The target is a 5'-deoxynucleotidase from the archaeal group Nitrososphaerota. The site is mostly helical, with small and hydrophobic side chains set among charged ones, and the binder is a nanobody that meets it with its CDR loops and framework.

Target sequence: MTLNSFRGGVRSLKEALAKFYEAILGLKRLRRAGWLRYGVREPESVAAHSYAVALLSILLADLRGLDVAEVARMALIHDLPEAVIGDLTPEQKRREVKRVSEKELEAIADLAKSLPEKAASRYLQAWRSYAEGLSSAARLVRDVDKLEMGLQAIHYIRSGSRSAIDIYKSALKQIKDPELKRILESLGKDLA

Starting nanobody: EVQLVESGGGLVQAGGSLRLFCAASGFTFSDYPMAWLRQAPGKRREWVALIVTEKIIDYADSVKDRFTISRDNAKNTVSLQMNSLKPEDTAIYFCARLGLLVGILWGQGTQVTVSS

Numbering runs sequentially along each chain, rather than by an antibody scheme. Every structure and outcome here comes from comparing computed models, and none is measured.

## Variant 1: Across the loops

The nanobody receives Y32->Q in CDR1, D58->E in CDR2 and L98->M in CDR3. Y32 grazes target K113, D58 forms a salt bridge with target R128, and L98 rests on target L105 and E106.

Predicted affinity after these mutations stands below that of the starting design, which stays. No reliable binding pose emerges, so contacts cannot show which mutation is responsible.

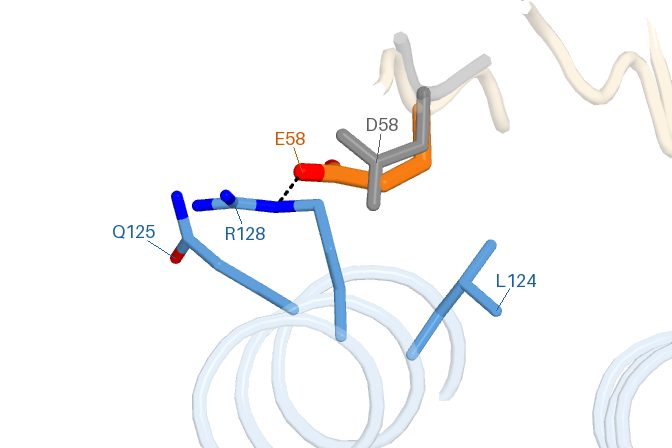
D58->E near target L124, Q125 and R128, with the old side chain gray, the new one orange and the target's residues blue. Each close-up shows one of several predicted models, with close polar atoms joined by dashes; some don't hold up in repeat predictions, and the text doesn't count them.

## Variant 2: A longer acid

Now D58->E is tried alone, lengthening the side chain that pairs with target R128. Swapped into the starting design, it boosts predicted binding and is carried forward.

E58 keeps the salt bridge and also reaches target L124, probably thanks to its extra methylene. Framework R44 and W47 pick up target V97 and W127, respectively, while binder D31 loses a backbone hydrogen bond to target K113. The earlier setback therefore likely involved Y32->Q, L98->M or both.

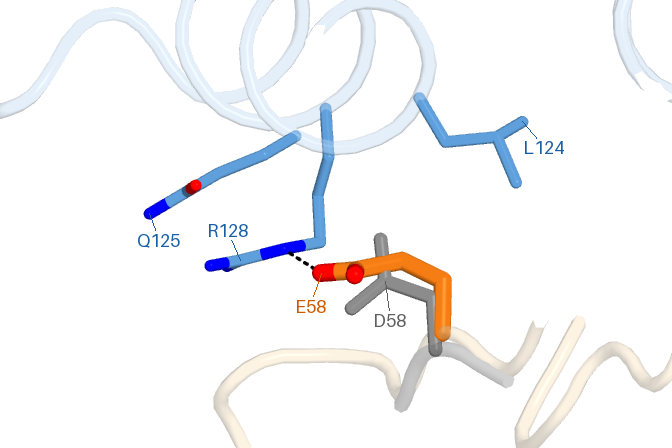
D58->E beside target L124, Q125 and R128.

## Variant 3: Two amides and an isomer

This variant combines T53->N and I56->L in CDR2 with G103->Q in CDR3. T53 has no steady partner, I56 lies against target E117 and A120, and G103 brushes target E106.

The trio renders the nanobody far less potent at binding in the model and is dropped. Reshaping position 56 or losing a flexible glycine could be responsible, but there is no trustworthy pose to check.

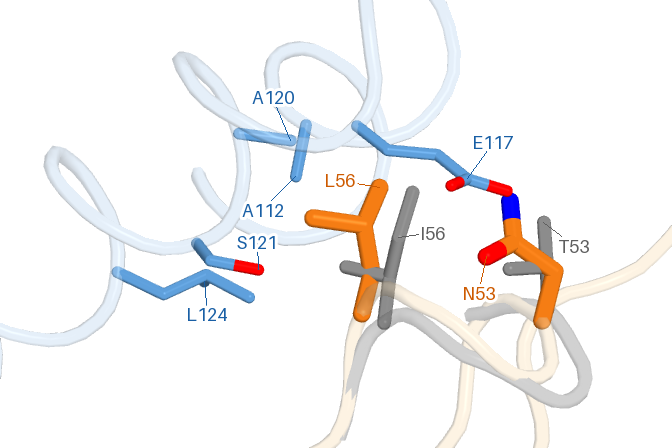
I56->L and T53->N laid onto the earlier design's pose, near target E117, A120 and S121.

## Variant 4: An extra carbon at 52

V52->I enlarges a CDR2 residue that sits against target A112 and K113. In silico, affinity is on par with the best design so far, and valine stays.

I52 trades target A112 for A109, and binder D31 regains its backbone hydrogen bond to target K113. The added bulk seems to shift contacts without net benefit.

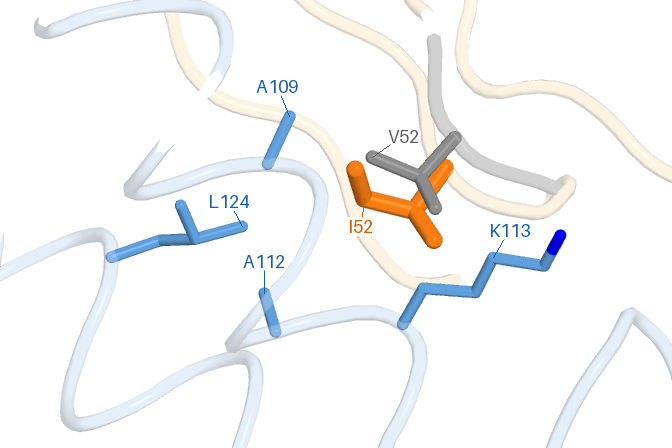
V52->I among target A109, A112, K113 and L124.

## Variant 5: Positions 50, 59 and 99

L50->H and Y59->K in CDR2 accompany G99->A in CDR3. L50 nestles against target A109 and L124, Y59 skims target R128, and the G99 backbone hydrogen-bonds to target E106.

Modelling suggests these mutations may render the nanobody far less potent than the best design so far, and they are discarded. No convincing pose is found. A polar histidine on a hydrophobic patch is one plausible cause, though no mutation is isolated.

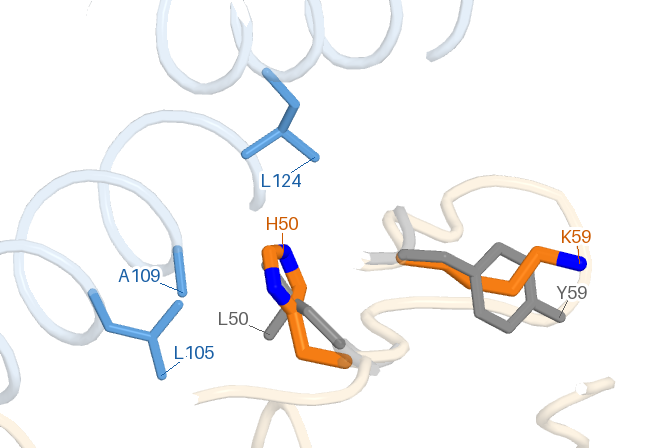
L50->H and Y59->K laid onto the earlier design's pose, near target L105, A109 and L124.

## Variant 6: Serine at 100

L100->S shrinks a CDR3 leucine that touches target V84, E106, A107 and D110. Predicted affinity stands level with that of the best design so far, so the mutation is not adopted.

S100 only grazes target E106, and binder W47 loses target W127. The leucine's packing apparently contributes less than its reach suggests.

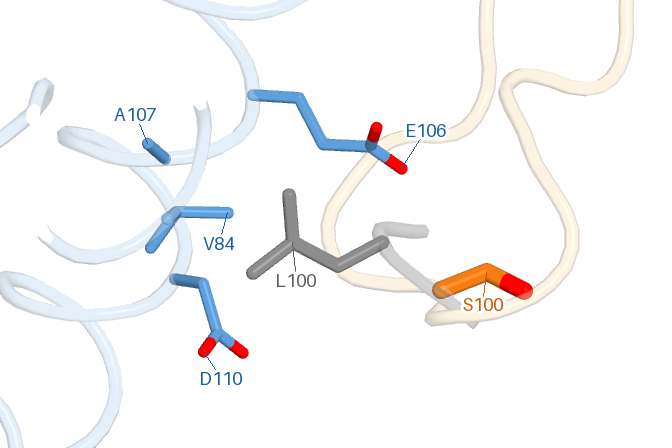
L100->S beside target V84, E106, A107 and D110.

## Variant 7: Moving a branch at 104

I104->L reshapes a CDR3 side chain lying on target E102 and E106. Swapped into the best design so far, it impairs modelled binding and is set aside.

L104 keeps both partners and even adds a backbone hydrogen bond to target E106, so the contacts do not explain the loss.

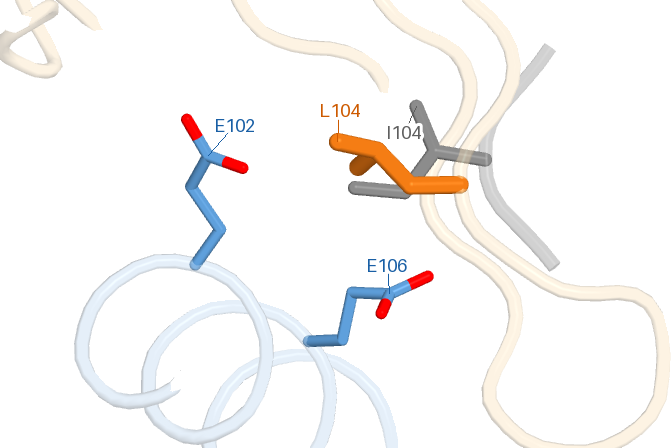
I104->L against target E102 and E106.

## Variant 8: Valine at 56

I56->V removes a carbon from the CDR2 residue facing target E117 and A120. It renders the nanobody more potent at binding in the model and joins E58 in the best design so far.

V56 touches the same partners, perhaps fitting more comfortably against the helix. Elsewhere, framework R45 moves away from the like-charged target K98, but framework R44 leaves target V97 and nears target R99. These mixed shifts offer no clear explanation.

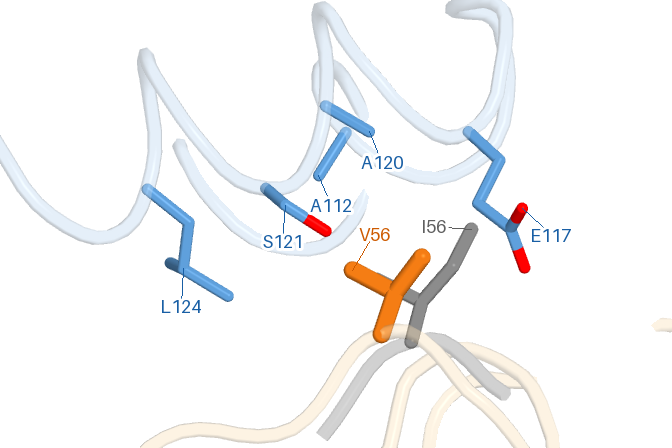
I56->V near target E117, A120 and L124.

## Variant 9: A CDR3 trio

L98->M, L100->S and L101->R arrive together. At this stage L98 touches target L105, L100 touches target V84, E106 and D110, and L101 has no lasting contact. In silico, affinity improves over the best design so far, and all three are kept.

M98 spans target L105, E106 and A109, the S100 backbone hydrogen-bonds to target E106, and R101 finds no steady partner. Binder T53 gains target E117. Target K113 gains packing from binder P33 and a backbone hydrogen bond from binder G99, while losing one from binder S30.

Flexible methionine may follow the helix better than leucine, but the credit belongs to the set.

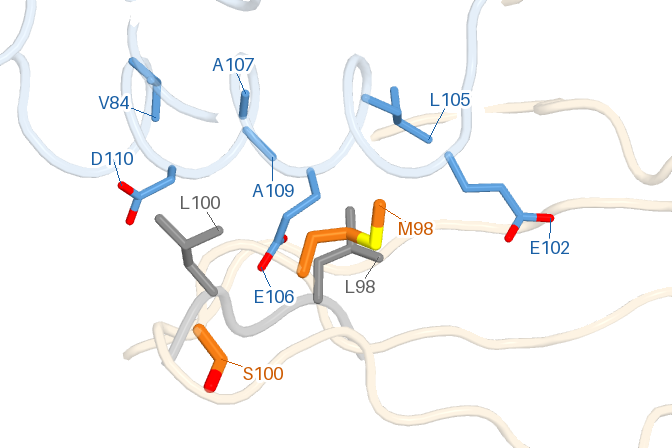
L98->M and L100->S along target L105, E106, A109 and D110.

## Variant 10: Valine at 57

I57->V trims a CDR2 residue that only brushes target L124. The model suggests it may leave the nanobody just as potent as the best design so far, and isoleucine stays.

V57 makes no consistent contact, so the position probably contributes little to the interface.

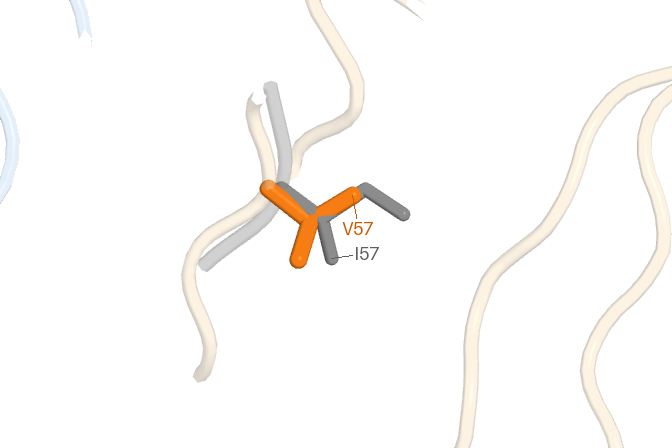
I57->V, with no target residue close enough to be drawn.

## Variant 11: Positions 32, 33 and 56

Y32->F and P33->T in CDR1 come with V56->K in CDR2. Y32 skims target K113, P33 presses on target A109 and K113, and V56 meets target E117 and A120.

Computed affinity stands far below that of the best design so far, and the set is rejected. The model settles on no dependable pose. Lysine might seem a natural partner for target E117, but its length, or the loss of the rigid proline, could outweigh any attraction.

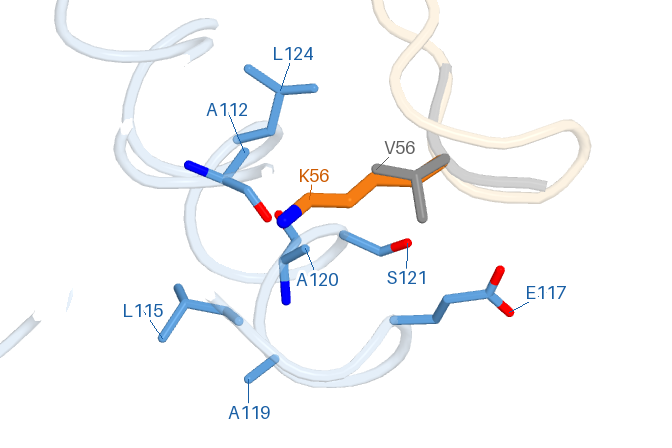
V56->K laid onto the earlier design's pose, near target E117, A120 and L124.

## Variant 12: A ring at 104

I104->F puts an aromatic ring where the CDR3 isoleucine contacts target E102 and E106. Swapped into the best design so far, it impairs predicted binding and is not kept.

F104 retains only target E102. Binder T53 also loses its packing on target E117, and binder G99 its bond to target K113. Since leucine fares worse too, this spot may prefer isoleucine's branching close to the backbone.

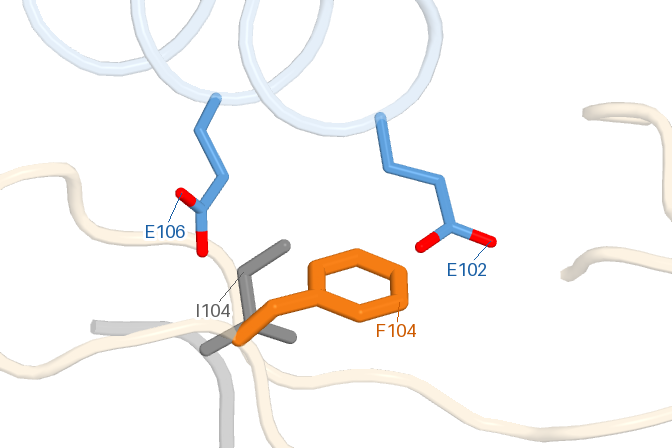
I104->F against target E102 and E106.

## Variant 13: Threonine at 98

M98->T shortens the CDR3 side chain stretched across target L105, E106 and A109. It renders the nanobody less potent in the model, so methionine stays.

T98 reaches only target L105, which framework W47 no longer touches. A short, polar residue probably leaves this hydrophobic patch poorly covered.

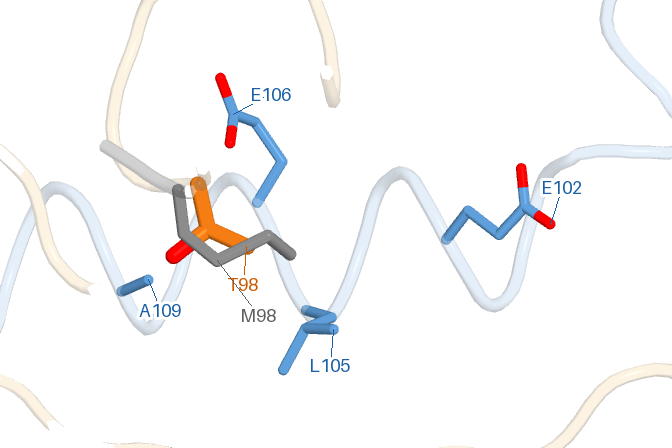
M98->T beside target E102, L105, E106 and A109.

## Variant 14: Larger side chains

V56->Q in CDR2 joins G99->R and G103->L in CDR3. V56 rests on target E117 and A120, the G99 backbone bonds to target E106 and K113, and G103 grazes target E106.

In silico, affinity declines sharply relative to the best design so far, and none is kept. No credible pose remains. Every variant replacing either glycine fares far worse, hinting that the loop needs their small size or flexibility, though neither is changed alone.

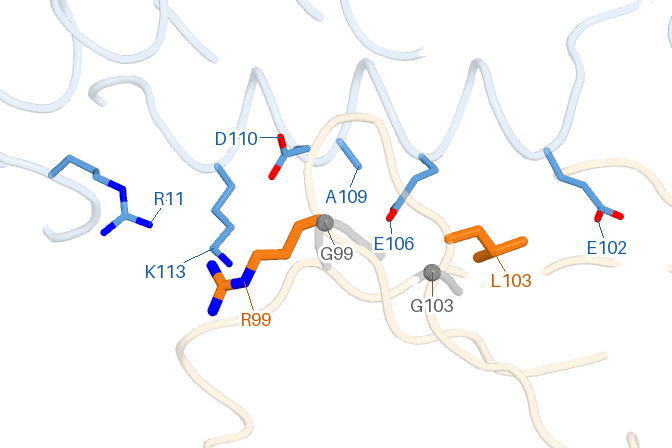
G99->R and G103->L laid onto the earlier design's pose, near target E102, E106, D110 and K113.

## Variant 15: Leucine at 53

T53->L replaces a CDR2 threonine that now both touches and hydrogen-bonds to target E117. Predictions suggest it may render the nanobody less potent than the best design so far, and threonine stays.

L53 still leans on target E117 but has no hydroxyl to offer the carboxylate, which likely explains the loss.

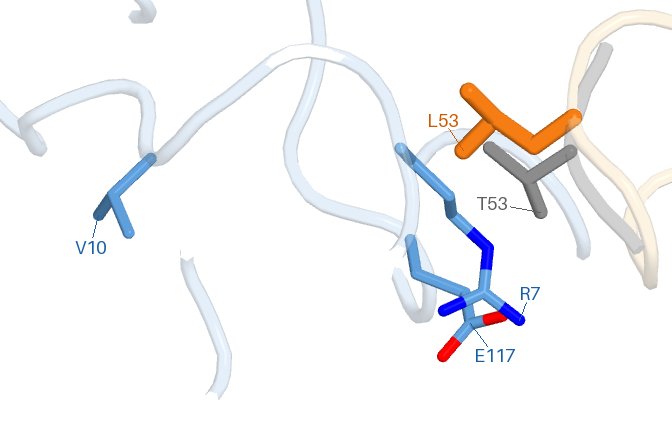
T53->L near target R7, V10 and E117.

## The final design

The overall best is variant 9, carrying I56->V, D58->E, L98->M, L100->S and L101->R. Its predicted binding is far better than the starting design's, with moderate confidence in the modelled interface.

Final nanobody: EVQLVESGGGLVQAGGSLRLFCAASGFTFSDYPMAWLRQAPGKRREWVALIVTEKVIEYADSVKDRFTISRDNAKNTVSLQMNSLKPEDTAIYFCARMGSRVGILWGQGTQVTVSS

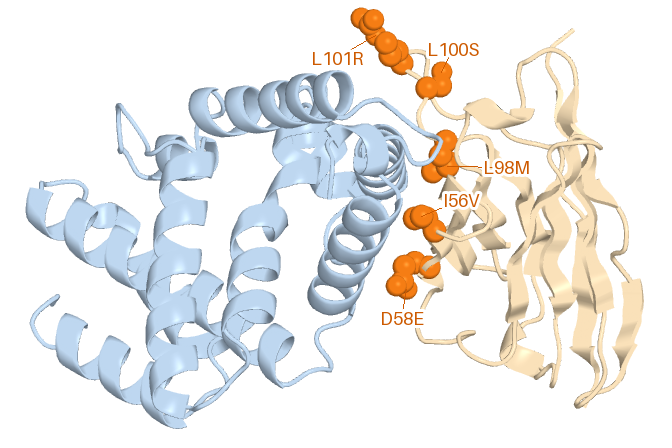
The final complex, with the target pale blue, the nanobody pale orange and side chains that differ from the start as orange spheres.

## What this target wants

The predictions favor hydrophobic cover over target L105, A109 and L124, supplied by binder W47, L50 and M98. Salt bridges flank this patch, with binder E58 and D61 meeting target R128 and binder R45 meeting target E102. At binder position 58, glutamate is preferred to aspartate.

Near target E117, the models favor a hydrogen-bonding threonine at binder position 53 and a compact valine at 56. Target E106 takes backbone hydrogen bonds from CDR3 and packing from binder I104, while binder position 100 needs no large side chain.

The mutations to avoid in the nanobody are leucine or phenylalanine at 104, threonine at 98 and leucine at 53. Replacing its P33, L50, G99 or G103 also looks risky, though that evidence comes only from combined mutations.